# Mutating a nanobody against a bacterial methyltransferase

The binding site on bacterial 3-demethylubiquinone-9 3-methyltransferase poses a problem of mixed chemistry. Aromatic and sulfur-containing side chains, spread over helices, strands and loops, lie among charged and polar groups. A binder has to cover this surface while making up for the water it displaces.

The binder here is a 117-residue nanobody (VHH), numbered sequentially along its chain, as is the target, and not by an antibody scheme. Every structure and outcome below comes from computation, with nothing measured in a laboratory.

Target sequence: MVRHRSAGGRRVLTPPEYTDAVSLEIRCDTQKELDHYWNRLLAGGGREVQCGWLIDRYGVRWQVTPHMLYDLARGDDPEAARRAFTAMMSMVKLDVATLEAAARGD

Starting nanobody: QVQLVESGGGLVQPGGSLRLSCAASRSILNVFYAGWYRQAPGKERESVASHFSGFGPLYADSVKGRFTISRDNAKNTVYLQMNSLKPEDTAVYYCTTLSASDVGRSWGQGTQVTVSS

This is the structural model for those sequences.
Amino acid sequence: MVRHRSAGGRRVLTPPEYTDAVSLEIRCDTQKELDHYWNRLLAGGGREVQCGWLIDRYGVRWQVTPHMLYDLARGDDPEAARRAFTAMMSMVKLDVATLEAAARGD
Amino acid sequence: QVQLVESGGGLVQPGGSLRLSCAASRSILNVFYAGWYRQAPGKERESVASHFSGFGPLYADSVKGRFTISRDNAKNTVYLQMNSLKPEDTAVYYCTTLSASDVGRSWGQGTQVTVSS
């Protein structure tokens, strides 16, 4: 559930408000798609956070992640998943090739 | 940055159990990653258990089936349930988190676990 909050300031709101507890997720199939959403969401005053997270100019928190991470998390190779997630911890915008290389043990 | 305080460590016999707690100074609802690491004297800190929101928990092979990571958002606390403890599990255990609100990783100060006859 997304609650809106103005980007310029905070006050007690009677309609829905955005908080750190509310975020939106985009699952991407390709690096090109991931780059597209990353850049579009940051436009006009967004801020990068970490691990594929960003805050857009309206204060909405987004996670922009490649689908392969979910495939790894659900897969039968937990060590590959651990390596990929460890690599993710060093990133701001996620890089699919780097995550795939980490999963392979490279 | 949220401040983290680990507790629940102590001296336990092999085969025993301990539950570690990691209390956060504020809400952990924005925490999308929580992890437990451990460091024995003279060794590098190693990941023991981790949980990324949406992906489920991951464990080191050495603790799989014996340790369980969990969290209680209402209490702002992350847990590590440790069963069937072995002398090899002796270490200082550290909690760590990543939040959607801030750049950077938070670490606790650690809690000592000693498994000894």
């Amino acid at each position: 559930m997304v609650r809106h909050r103005s980007a310029g300031g905070r006050r007690v709101l009677t309609p829905p408000e955005y908080t750190d507890a509310v975020s939106l997720e985009i699952r991407c199939d390709t690096q090109k798609e991931l780059d597209h959403y990353w850049n579009r969401l940051l436009a006009g005053g967004g801020r990068e956070v970490q691990c594929g997270w960003l805050i857009d100019r309206y204060g909405v928190r987004w996670q922009v992640t490649p689908h392969m991470l979910y495939d790894l998390a659900r897969g039968d190779d937990p060590e590959a998943a651990r390596r990929a997630f460890t690599a993710m911890m060093s990133m701001v915008k996620l890089d699919v090739a780097t995550l795939e290389a980490a999963a392979r043990g490279d | 940055q949220v401040q983290l305080v680990e507790s629940g460590g102590g001296l336990v016999q092999p085969g025993g159990s301990l539950r570690l707690s990691c209390a956060a100074s504020r809400s952990i609802l924005n925490v999308f990653y929580a992890g437990w690491y451990r460091q024995a004297p003279g060794k590098e800190r190693e990941s023991v258990a981790s949980h990324f929101s949406g992906f489920g928990p991951l464990y080191a092979d050495s603790v799989k089936g014996r340790f369980t990571i969990s969290r209680d958002n209402a209490k702002n606390t992350v847990y590590l349930q440790m069963n069937s403890l072995k002398p090899e599990d002796t270490a200082v255990y550290y909690c760590t988190t990543l939040s959607a609100s801030d750049v950077g990783r938070s670490w606790g100060q650690g809690t000592q676990v000693t498994v000894s006859s």

Each design is made from, and compared with, the current lead, which is initially the starting nanobody. All mutations are in the binder, within its loops CDR1, CDR2 and CDR3.

## 1. S101F

Binder S101, in CDR3, hydrogen-bonds to target D20. With phenylalanine in its place, the design is predicted to bind worse and is set aside.

The ring lies against target D20, A21 and R61, but the binder moves and its F32 leaves target Q50. In this setting, the added surface apparently does not repay the lost hydrogen bond.

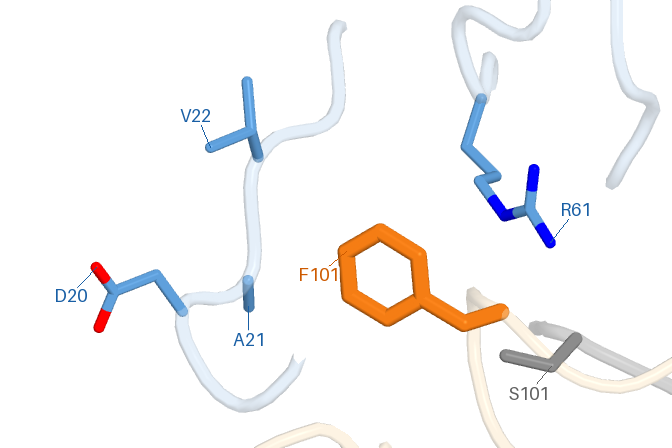
S101F is shown near target D20, A21 and R61, with the old side chain gray, the new one orange and target residues blue. Only one of the repeated predictions is pictured each time, with dashes for its possible hydrogen bonds; the text counts only contacts that most of the models share.

## 2. Y33Q+A100P

Binder Y33, in CDR1, rests on target M89, while A100, in CDR3, touches target W53. The modelled interface deteriorates, and neither mutation is kept.

The complex cannot be placed reliably, so there are no new contacts to explain the result.

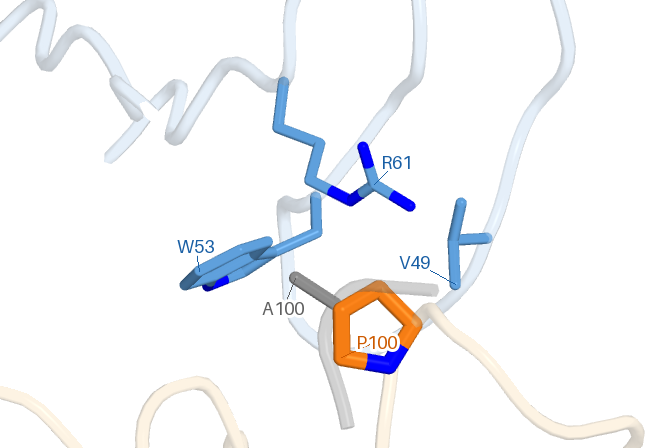
A100P is shown beside target V49, W53 and R61.

## 3. F32G+Y33T+L58N

In CDR1, binder F32 covers target Q50, C51 and W53, and Y33 meets target M89. In CDR2, L58 touches target A81 and F85. The design is predicted to bind worse and is dropped.

No dependable binding arrangement emerges. All three mutations remove nonpolar surface, a plausible cost, though their effects cannot be separated.

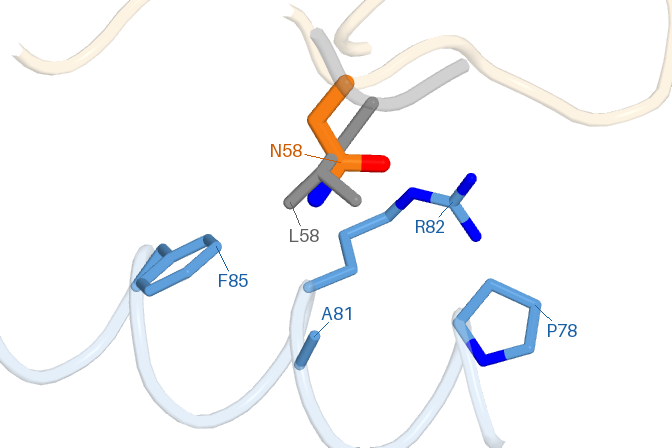
L58N is shown with target P78, A81, R82 and F85.

## 4. L29I+Y33R

Binder L29, in CDR1, contacts target A21, and Y33 contacts target M89. The modelled interface deteriorates sharply, leaving the current lead in place.

The binder's position is uncertain. Putting a charge beside methionine looks more disruptive than exchanging leucine for its isomer, but neither mutation is tested alone.

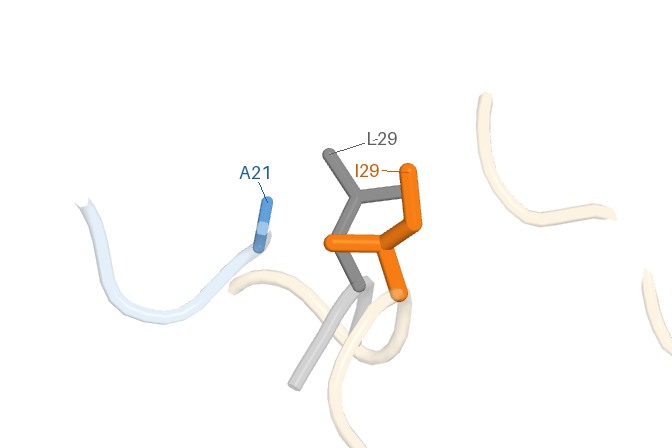
L29I is shown near target A21, with the variant laid onto the earlier design's pose.

## 5. P57T+L58F+S101F

In CDR2, binder P57 has no lasting target contact, and L58 touches target A81 and F85. Binder S101 hydrogen-bonds to target D20. The design is predicted to bind far better and becomes the current lead, carrying all three mutations forward.

Binder F58 extends along a target helix, over P78, A81, R82 and F85. Binder F101 meets target D20 and R61, while T57 stays clear. Binder F32 trades target Q50 and W53 for M88, which binder F52 releases.

Broader helix coverage by F58 is an attractive explanation, since S101F alone is unfavorable in design 1. However, P57T or the combination could also matter.

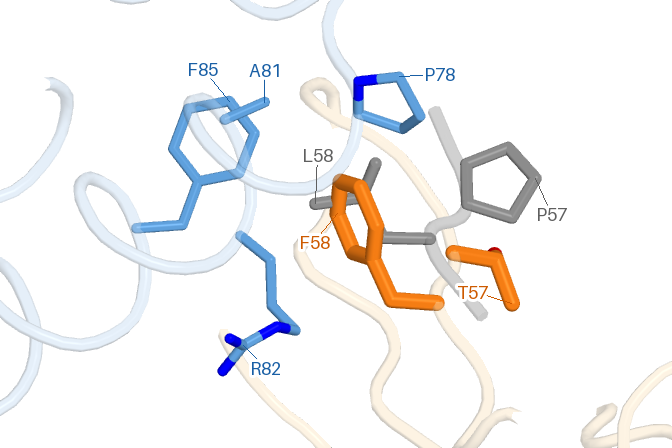
L58F and P57T are shown with target P78, A81, R82 and F85.

## 6. Y33F+F55M+F101Y

Binder Y33 touches target M89, F55 in CDR2 sits among target L69, Y70, F85 and M88, and F101 lies against target D20 and R61. The design is predicted to bind worse and is not retained.

Binder F33 keeps the methionine contact. Binder M55 reaches target Y70, A73 and F85 but misses L69 and M88, and Y101 only grazes target T19 and R61. Looser packing at either position may outweigh the contacts that binder L98 and A100 gain.

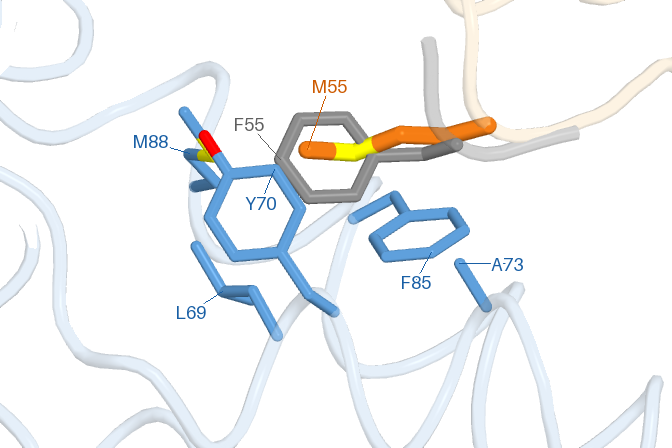
F55M is shown among target L69, Y70, A73, F85 and M88.

## 7. Y33R+F52Y+F55T

Binder Y33 contacts target M89, F52 in CDR2 covers target F85 and M89, and F55 adjoins target L69, Y70, F85 and M88. The modelled interface deteriorates severely, so the current lead stands.

No trustworthy complex results. Each mutation brings polarity to a largely hydrophobic patch, where burying unpaired polar groups is probably costly.

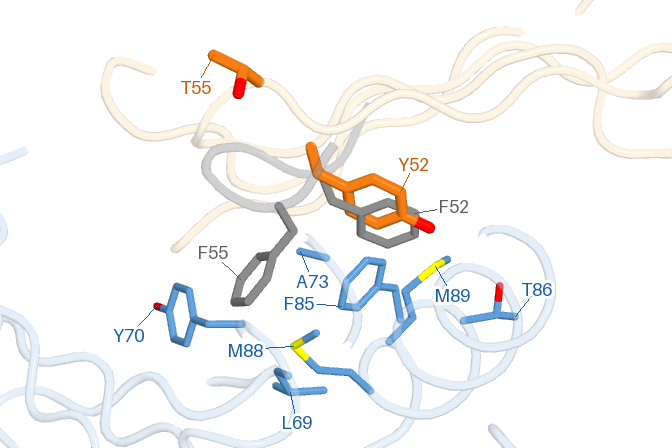
F55T and F52Y are shown near target L69, Y70, F85 and M89, with the variant laid onto the earlier design's pose.

## 8. Y33D+F101Y+D102T

Binder Y33 rests on target M89 and F101 on target D20 and R61, while the backbone of D102, in CDR3, hydrogen-bonds to target Q50. This design is predicted to bind far worse and is discarded.

Binder Y101 forms hydrogen bonds to target R61 and the T19 backbone. However, binder T102 merely brushes target V49, and both it and G104 lack the former backbone bonds to target Q50. Binder D33 also places a carboxylate against target M89. These costs may outweigh the new bonds.

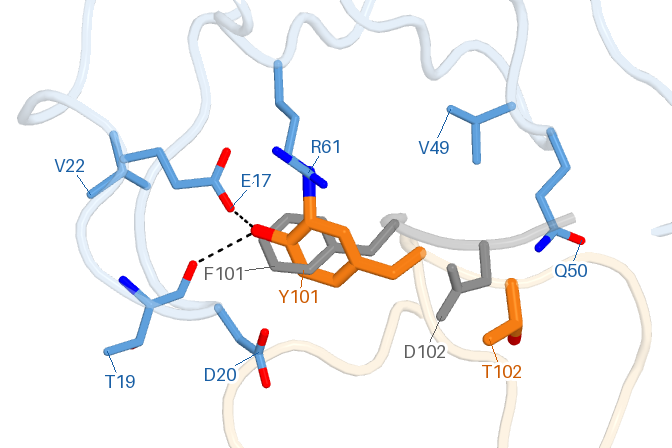
F101Y and D102T are shown with target T19, D20, V49, Q50 and R61.

## 9. L98G

Binder L98, in CDR3, leans on target M89. With glycine there, the modelled interface deteriorates greatly, and the mutation is rejected.

Glycine makes no steady contact, and the binder repositions. Its F32 loses target M88, F58 loses target P78, and S99 loses a backbone hydrogen bond to target Q50. Bulk at position 98 thus seems to support contacts well beyond its own.

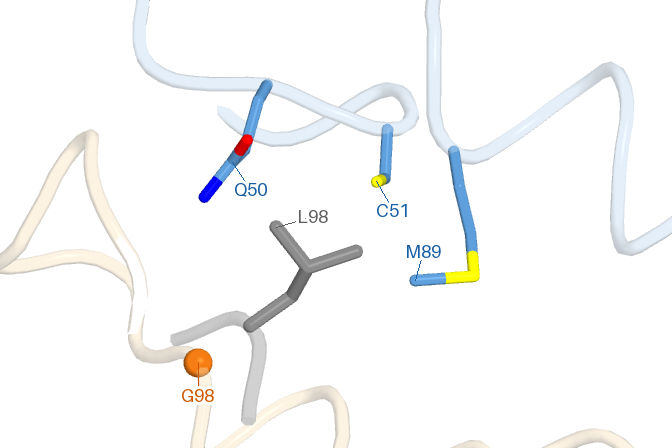
L98G is shown with target Q50, C51 and M89.

## 10. L98F

The same leucine, in contact with target M89, now becomes phenylalanine. The design is predicted to bind better and takes over as the current lead.

The binder settles differently, with F98 against target V49, Q50, C51 and W53. Binder F32 gains target W53 and Q63, and F52 regains target M88. The backbone hydrogen bonds from binder S99 and D102 to target Q50 disappear, as does F58's contact with target P78. Together with design 9, this suggests that filling the space here with nonpolar bulk is worth more than those bonds.

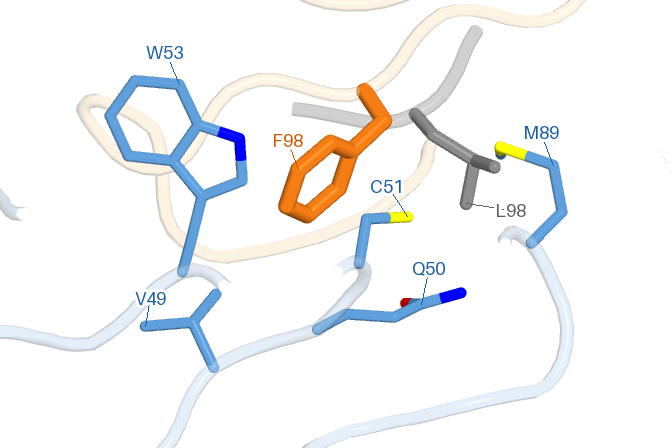
L98F is shown with target V49, Q50, C51, W53 and M89.

## 11. A100R

Binder A100 touches target W53 and makes a backbone hydrogen bond to target R61. With arginine, the design is predicted to bind about as well, and the current lead stays.

In a shifted arrangement, binder R100 still contacts target W53, hydrogen-bonds to the target D20 backbone and uses its own backbone to bond to target Q50. Binder F32, F52 and F55 also alter their contacts. Gains and losses appear to cancel.

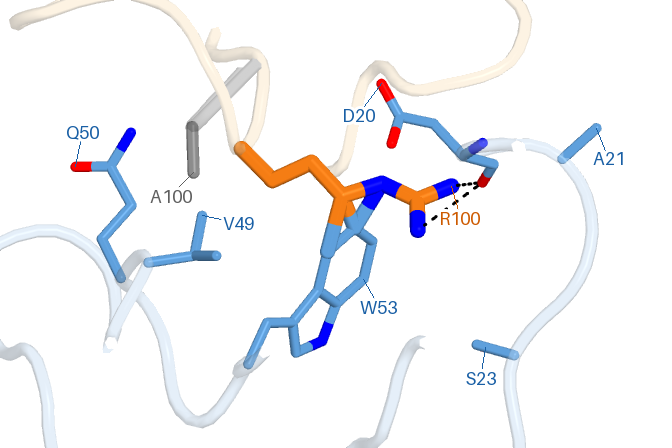
A100R is shown near target D20, Q50 and W53, with the old binder laid onto the new pose.

## 12. Y33Q+A100P

The pair from design 2 is applied to the current lead, where binder Y33 touches target M89 and A100 meets target W53 and R61. The modelled interface holds level, and the pair is not adopted.

Binder Q33 still contacts target M89, although R105 no longer does. Binder P100 lies against target W53 and R61 and preserves the backbone hydrogen bond. The phenylalanines acquired since design 2 may make the interface more forgiving.

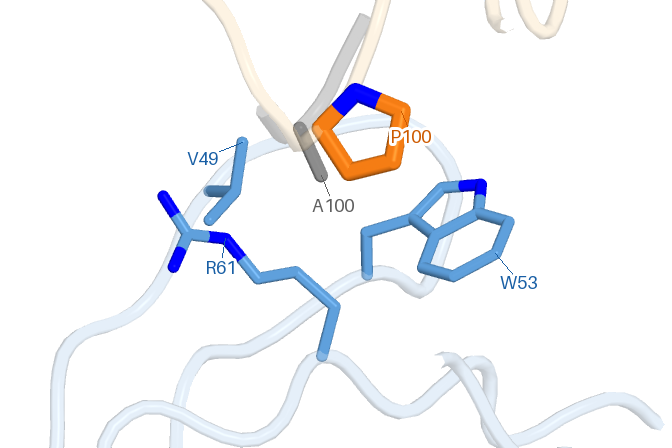
A100P is shown with target V49, W53 and R61.

## 13. F52M+F55D

Binder F52 covers target F85, M88 and M89, and F55 contacts target L69, Y70, A73 and F85. The design is predicted to bind much worse and goes no further.

The binder finds no reliable placement. Aspartate in such nonpolar surroundings is the likelier liability, although losing the ring at position 52 may contribute.

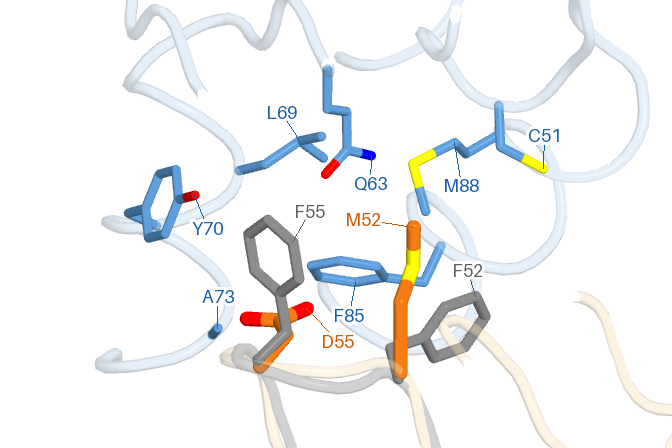
F55D and F52M are shown near target L69, Y70, F85 and M88, with the variant laid onto the earlier design's pose.

## 14. S53T

Binder S53, in CDR2, makes no persistent contact with the target. The modelled interface is essentially unchanged, and serine is retained.

Threonine also stays out of contact, which probably explains why its extra methyl group matters little.

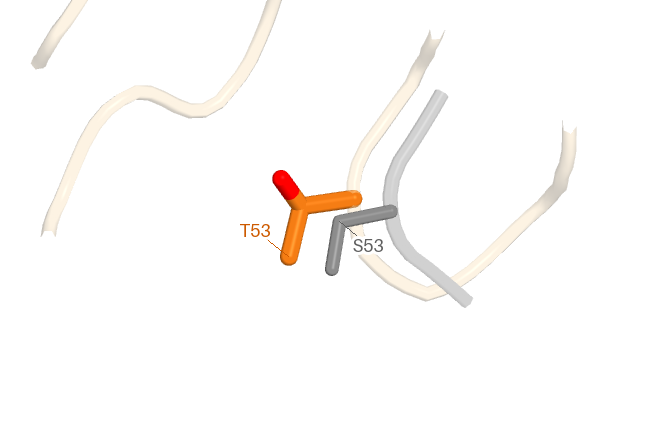
S53T is shown with no target residue close enough to draw.

## 15. F55I+F58Y+A100G

Binder F55 touches target L69, Y70, A73 and F85, F58 lies along target A81, R82 and F85, and A100 meets target W53 and R61. The modelled interface deteriorates markedly, and all three mutations are dropped.

Binder Y58 preserves its helix contacts, but I55 reaches only target F85, and G100 just skims target V49 and W53. Binder F32 also loses target C51, W53 and Q63. The smaller residues probably leave both the helical and strand surfaces poorly covered.

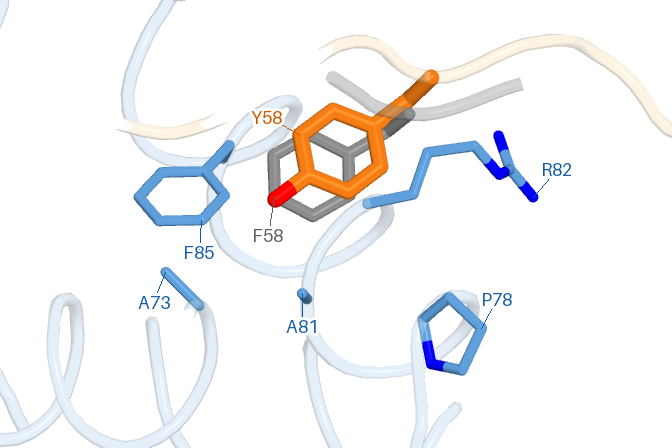
F58Y is shown with target P78, A81, R82 and F85.

## 16. F32Q+F58W+A100F

Binder F32 bridges target C51, W53, Q63 and M88, F58 contacts target A81, R82 and F85, and A100 meets target W53 and R61. The design is predicted to bind far worse, so the current lead remains.

The complex is too uncertain to yield contacts. Loss of the bridging ring or crowding by the larger replacements could be responsible.

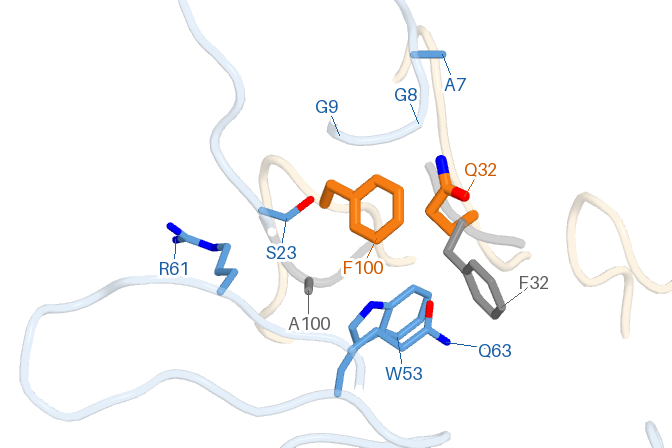
A100F and F32Q are shown near target W53, R61 and Q63.

## 17. A100P+V103G

In CDR3, binder A100 contacts target W53 and R61, while V103 lightly touches target R61. The modelled interface improves, and this design becomes the current lead with both mutations.

Binder P100 keeps target W53 without the backbone bond to R61, and G103 makes no steady contact. As the binder shifts, its F32 exchanges target Q63 for M89, and F52 moves from target M88 and M89 to R82 and T86. Proline and glycine may reshape the loop favorably, but neither is isolated, and the contacts do not clearly explain the gain.

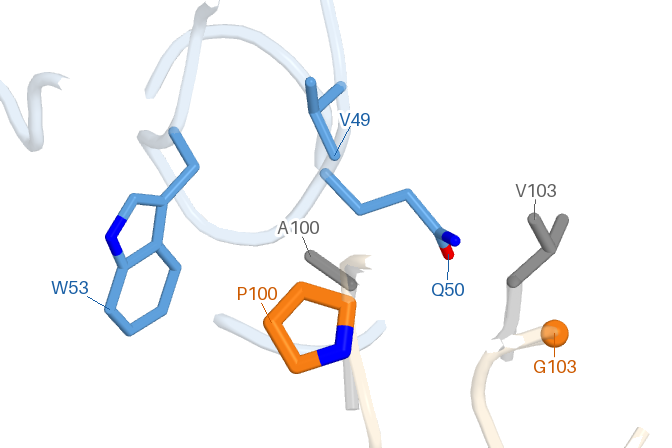
A100P and V103G are shown near target V49, Q50 and W53, with the old binder laid onto the new pose.

## What the target wants from a binder

Design 17 is the best overall, carrying P57T+L58F+L98F+A100P+S101F+V103G. Its modelled interface is confident, and it is predicted to bind far better than the starting nanobody.

Final sequence: QVQLVESGGGLVQPGGSLRLSCAASRSILNVFYAGWYRQAPGKERESVASHFSGFGTFYADSVKGRFTISRDNAKNTVYLQMNSLKPEDTAVYYCTTFSPFDGGRSWGQGTQVTVSS

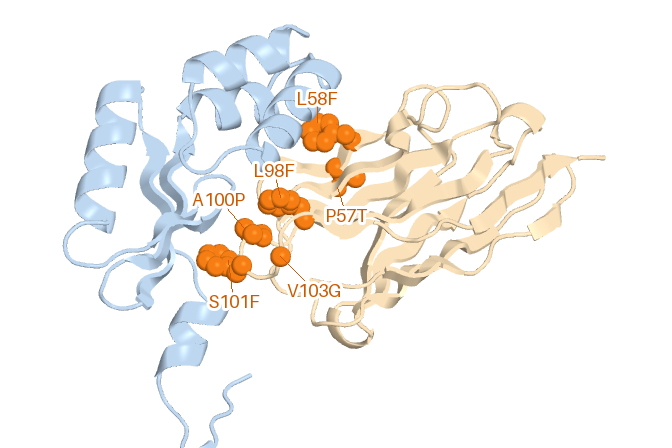
The final complex is shown with the target pale blue, the binder pale orange and side chains that differ from the start as orange spheres.

The predictions favor broad aromatic coverage. On the helices, binder F52, F55 and F58 surround target F85, with F55 reaching target L69, Y70 and M88, and F58 extending to target P78. Binder F32 and F98 link target C51 to M89, which binder Y33 also touches. On the strands, binder P100 meets target W53, and F101 covers target V49, W53, I55 and R61.

The clearest evidence is at binder position 98, where single mutations rank phenylalanine above leucine and glycine far below. Phenylalanine at 101 and proline at 100 succeed only in certain combinations, while position 100 also tolerates arginine.

The predictions disfavor replacing the rings at binder positions 32, 52 and 55, or putting a charge at 33, although all these changes are tested alongside others. Extra hydrogen bonds alone do not ensure a predicted gain. The favored binder keeps close nonpolar contact with the target's helices and strands at once.